Q: The target is an RNA-binding protein from Cupriavidus, possibly a single domain of it.

Target sequence: MSILLLGNLDAAATDEEIGSFLVKYGLPQYTSIEHVAGDGTRPAVRLTFDTLDDDTLEKLRERIHDMFWRGHKISALVLRERFN

Starting minibinder: NNSASYREARERILESAVEELESIPNLSKKEEKFIRNLEQFAEDPDVSFEEFLKLMGEPPPKRFQKVVKRIKKELKKLKNQ

This is the structural model for those sequences.
Amino acid sequence: MSILLLGNLDAAATDEEIGSFLVKYGLPQYTSIEHVAGDGTRPAVRLTFDTLDDDTLEKLRERIHDMFWRGHKISALVLRERFN
Amino acid sequence: NNSASYREARERILESAVEELESIPNLSKKEEKFIRNLEQFAEDPDVSFEEFLKLMGEPPPKRFQKVVKRIKKELKKLKNQ
């Protein structure tokens, strides 16, 4: 299970459109999607992938981070749990 | 003017460029990313090519300069119709 934070999205992009975009560029379909609460100026989503570990997701993140999509340069970050 | 004929011609120009770039052997990760960005730009007729290039921030890959120059010319010509 791994988590991707996808940010700077077009506000009109639907959950289905987000999933389809990621599948087009080689990510699996997300297991769940959560919209990040904020001031609304930089829409972001938190995507869970039950089928991926963090290292695999990091390799896939590189494909889409800083990509142009629907008028924006989108950001992608793997959310990692820190261990001491 | 974003008439239906403009949108069709723009899409044809950009899809043809994407196909040409995809045919190049031994594409780097940077080159592959540029092609993916161009593919997404082809689907977004409300963004100018100049705005797209500015947003990307980095210059186009060196091997793609002729195609980028041709896109600029063809889209400018299309706008003047």

A: All structures and binding outcomes here are computed predictions, not assay measurements.

Q: What does R36E/N37T do in the binder's second helix?

A: Predicted affinity falls sharply. R36 lies against the target's Y25, R63 and M67, N37 touches M67 and F68, and both hydrogen-bond to target backbone. The variant cannot be placed reliably, and neither substitution can be blamed separately.

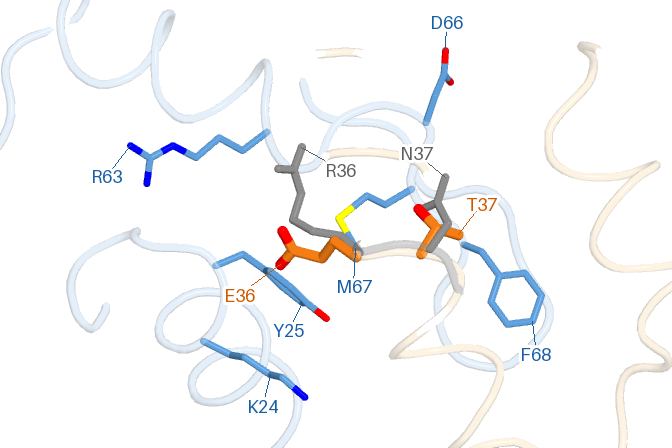
R36E/N37T overlaid on the earlier pose near target Y25, R63, M67 and F68, with old side chains gray, new ones orange and target residues blue. The close-ups each come from a single predicted structure, whose polar contacts are dashed; the discussion ignores those that don't recur across predictions.

Q: And Q40F, in the same helix?

A: The predicted effect is strongly negative. Q40 nestles among the target's F21, Y25, F68 and W69, hydrogen-bonding to Y25 and W69. Phenylalanine cannot make those bonds and adds bulk, which may explain why no dependable binding arrangement emerges.

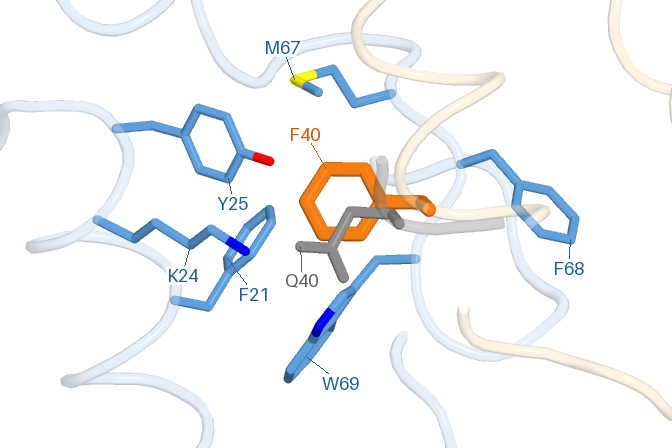
Q40F among target F21, Y25, F68 and W69.

Q: How does E43Q/F52L fare?

A: Predicted affinity drops steeply, leaving the docking uncertain. E43 in the second helix forms a salt bridge with target K24, and F52 in the third rests on target F68. Losing the charge, the ring or both could be responsible.

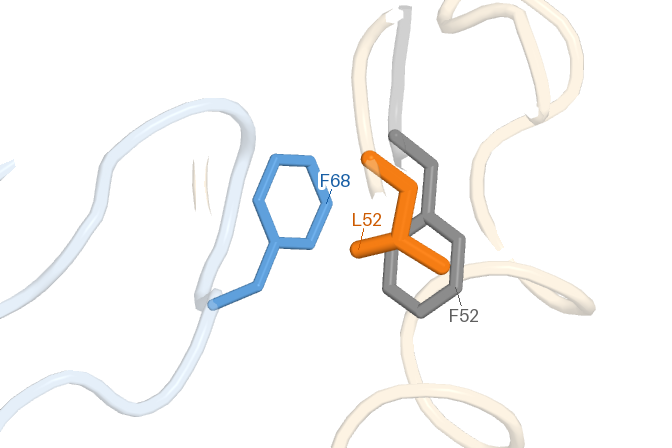
F52L beside target F68.

Q: What about L55Q, in the third helix?

A: It brings a large fall in predicted affinity. L55 contacts the target's F68, H72 and K73, and its backbone hydrogen-bonds to K73. The variant has no reliable placement, perhaps because a polar amide suits this surface poorly.

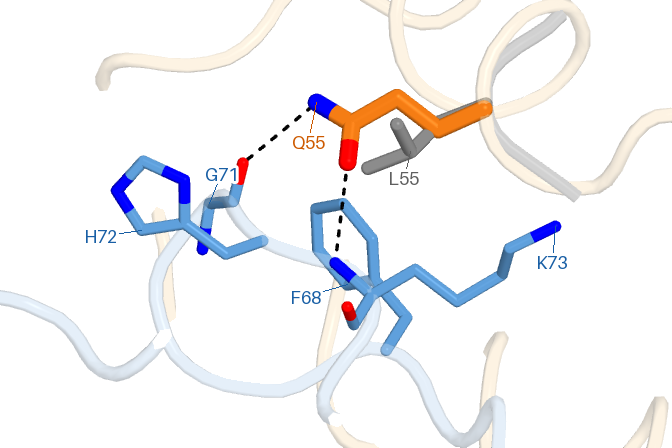
L55Q near target F68, H72 and K73.

Q: And L55V?

A: Predicted affinity rises, and this variant becomes the incumbent. Valine keeps leucine's contacts with target F68, H72 and K73, though the backbone hydrogen bond goes. A compact hydrophobic group may fit better, but the contacts alone do not explain the gain.

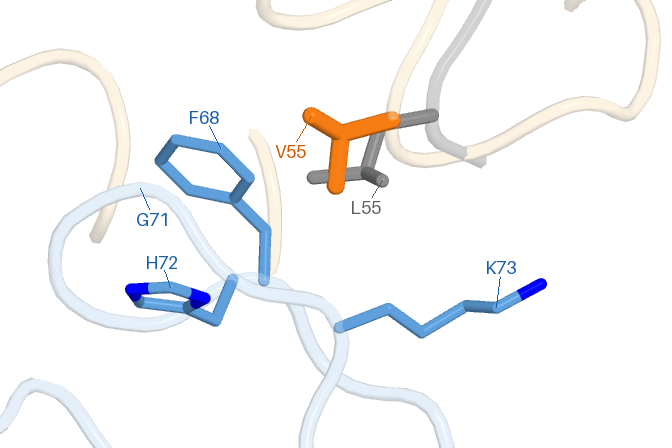
L55V near target F68, H72 and K73.

Q: What happens with V47W, in the loop between those helices?

A: The predicted effect is heavily negative. V47 sits against target F68, whereas the tryptophan variant finds no convincing position on the target. Its large ring system probably crowds a space that suits valine.

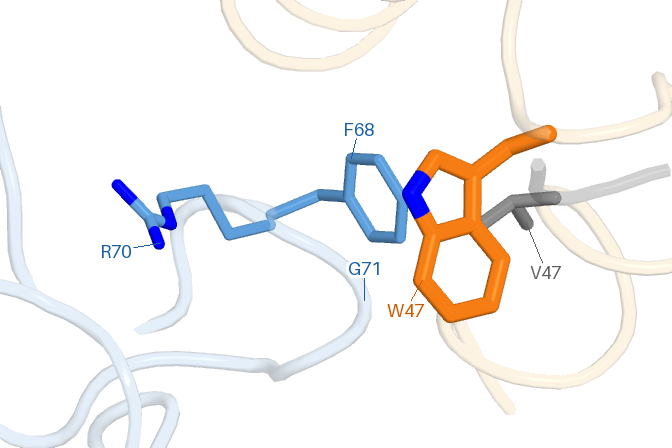
V47W near target F68, R70 and G71.

Q: What does Q40E do?

A: Its predicted effect is positive, so it joins L55V in the incumbent. Glutamate keeps the contacts with target F21, Y25 and F68 and the hydrogen bond to Y25, while adding a salt bridge with K24. That charge pairing plausibly outweighs the losses: position 40 leaves W69, binder R36 leaves M67, and binder E39 stops bonding to Y25.

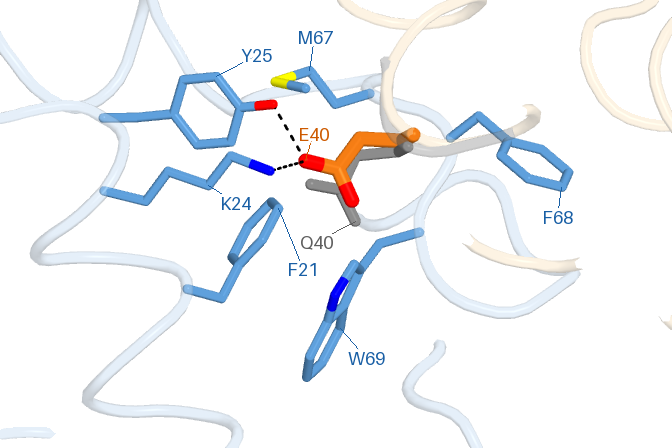
Q40E among target F21, K24, Y25, F68 and W69.

Q: And D44Q, in the loop after the second helix?

A: Predicted affinity is essentially unchanged, and the incumbent stays. D44 touches target R70 and hydrogen-bonds to the backbone of G71. Glutamine keeps only the R70 contact, while binder K33 gains one with M67. The G71 bond appears dispensable or compensated.

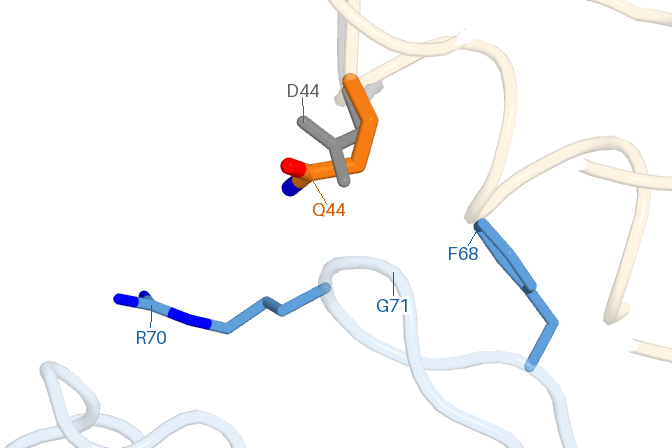
D44Q near target R70 and G71.

Q: How about K33T, in the second helix?

A: Predicted affinity falls a long way. K33 hydrogen-bonds to the backbone of target E62 and H65, but threonine makes no lasting contact, probably lacking the reach. Binder K29 gains a salt bridge with E62, and N37 touches M67, without making up the loss.

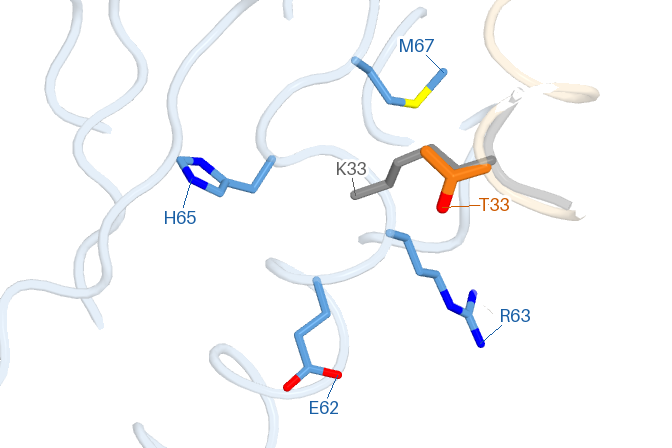
K33T near target E62, H65 and M67.

Q: What comes of K33L/E40D?

A: The predicted effect is severely negative, with no trustworthy docking. Leucine cannot donate lysine's hydrogen bonds to the target backbone, and aspartate shortens the side chain that reaches target K24 and Y25. This variant cannot separate those effects.

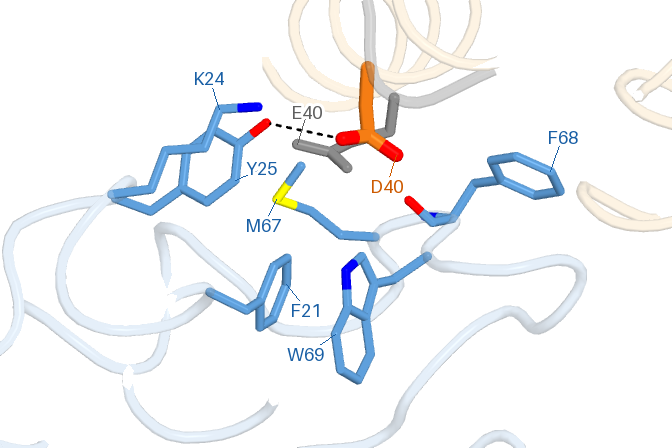
E40D, from K33L/E40D, near target K24, Y25 and F68.

Q: And E40D/V55E?

A: Predicted affinity plunges, and the binder's placement is unresolved. Besides shortening position 40, this puts a charge where V55 meets target F68, H72 and K73. That could disrupt nonpolar contact, but V55E is not isolated here.

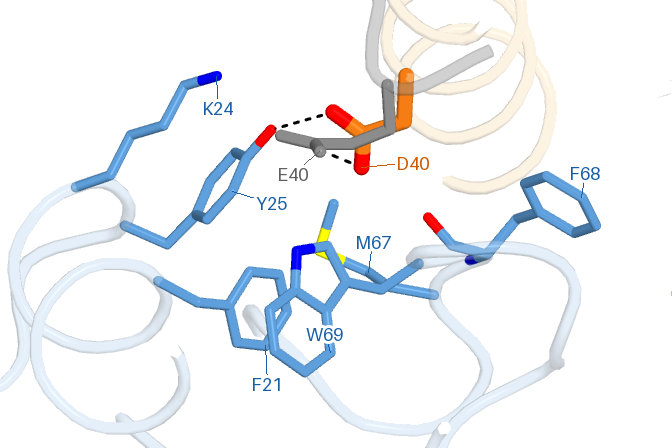
E40D, from E40D/V55E, near target K24, Y25 and F68.

Q: What does E40M give?

A: A large drop in predicted affinity. Methionine contacts the target's F21, Y25, M67, F68 and W69, and binder N37 gains M67, but glutamate's K24 salt bridge and Y25 hydrogen bond vanish. Broader nonpolar contact apparently cannot replace them.

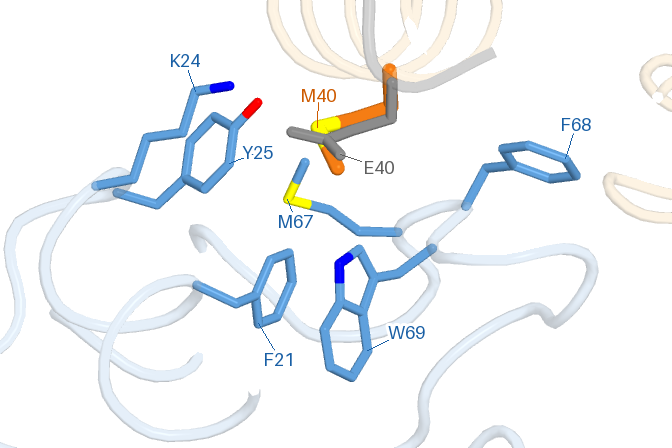
E40M among target F21, K24, Y25, M67, F68 and W69.

Q: What about N37K?

A: Predicted affinity falls steeply. N37 touches target F68 and hydrogen-bonds to its backbone, while the lysine variant has no credible bound arrangement. A long, charged side chain may be hard to accommodate beside M67 and F68.

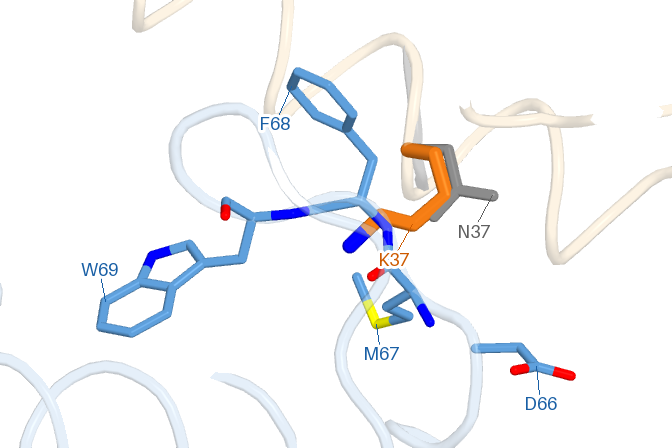
N37K overlaid on the earlier pose near target M67 and F68.

Q: And F41Y, in the second helix?

A: The predicted effect is about neutral, so F41 stays. Either ring leans on target F68, and the added hydroxyl finds no target partner.

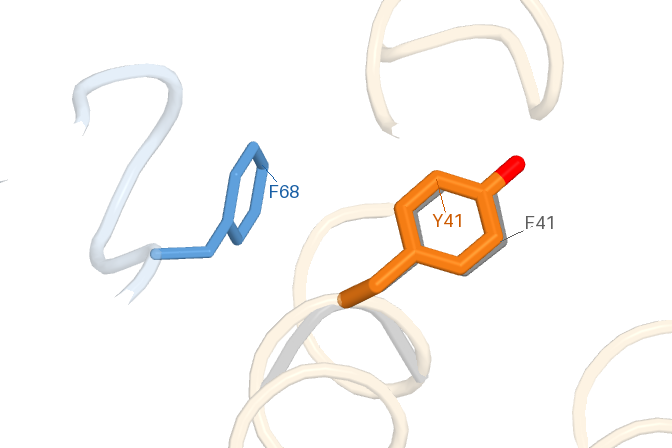
F41Y beside target F68.

Q: What does E40D do alone?

A: The predicted effect is strongly negative, and the docking is again unreliable. Aspartate keeps the charge but is a methylene shorter, so it probably cannot bridge target K24 and Y25 as glutamate does. This could suffice to explain both earlier E40D pairs, leaving K33L and V55E unjudged.

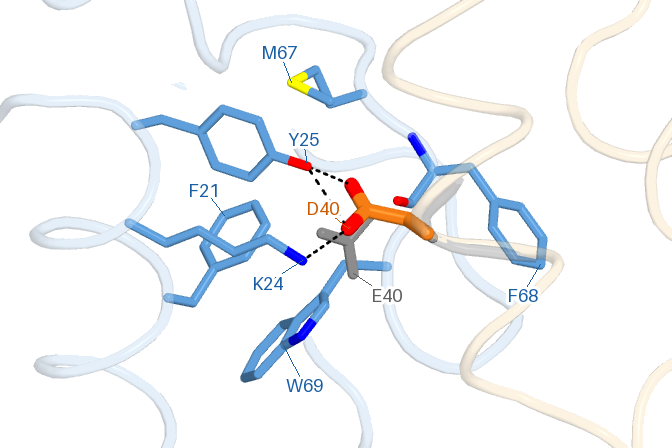
E40D near target K24, Y25 and F68.

Q: How does N37H fare?

A: Predicted affinity falls, though less than with lysine. Histidine retains asparagine's contact and backbone hydrogen bond with target F68. It also touches M67, as binder K33 and R36 now do, so the contacts do not account for the decline.

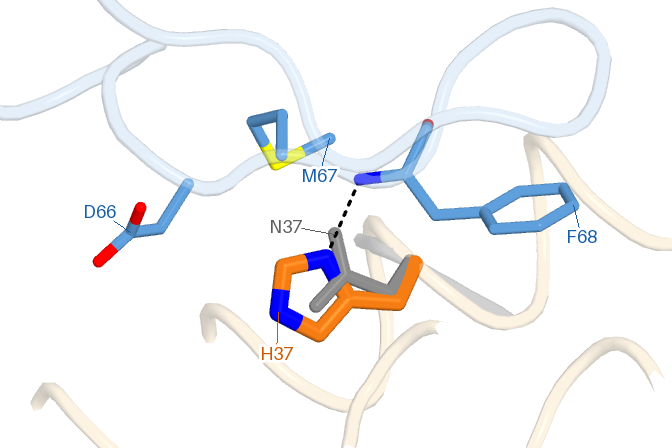
N37H near target M67 and F68.

Q: And K29N/N37I, both in the second helix?

A: Predicted affinity rises, making this the incumbent. Position 29 has no persistent target contact before or after. I37 gives up asparagine's interactions with F68 and settles against M67, which binder K33 and R36 also touch, while binder M56 gains a backbone hydrogen bond to K73. Isoleucine may suit the nonpolar M67 better than histidine does, but neither substitution appears alone, so they share the credit.

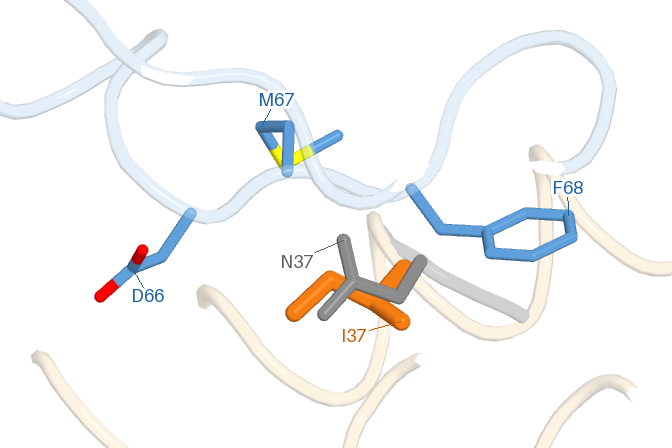
N37I near target M67 and F68.

Q: Which design is best overall?

A: That incumbent, carrying K29N/N37I/Q40E/L55V. Its predicted affinity is far above the starting design's, and its interface is modelled with confidence.

Final sequence: NNSASYREARERILESAVEELESIPNLSNKEEKFIRILEEFAEDPDVSFEEFLKVMGEPPPKRFQKVVKRIKKELKKLKNQ

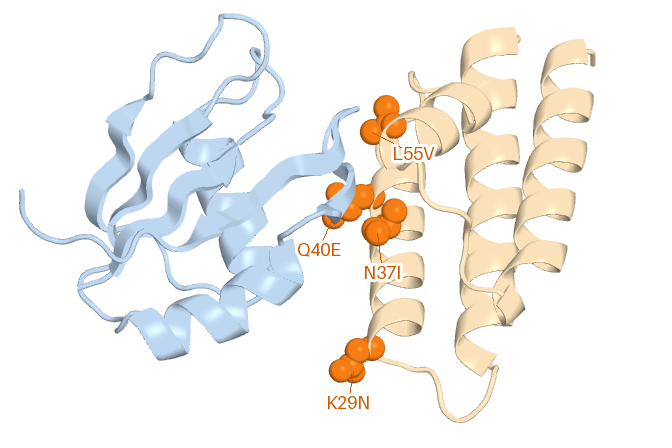
The final complex, with the target pale blue, the binder pale orange and side chains that differ from the start as orange spheres.

Q: What does this target want from a binder?

A: The predictions favor a snug nonpolar cluster around target F68, supplied by binder F41, V47, F52, V55 and M56. Position 41 takes phenylalanine or tyrosine, while 47 and 55 do well with compact valine. At 40 they favor glutamate, with the charge and reach to engage target K24 and Y25. At 33 they favor lysine, bonding to the backbone of target E62 and H65.

R36 against target Y25 and M67, I37 against M67, and E43 paired with K24 complete the interface, although their evidence, like that for F52, comes only from paired substitutions. Position 44 tolerates aspartate or glutamine.

The predictions argue against a shorter or nonpolar side chain at 40, threonine at 33, lysine or histidine at 37, tryptophan at 47 and glutamine at 55.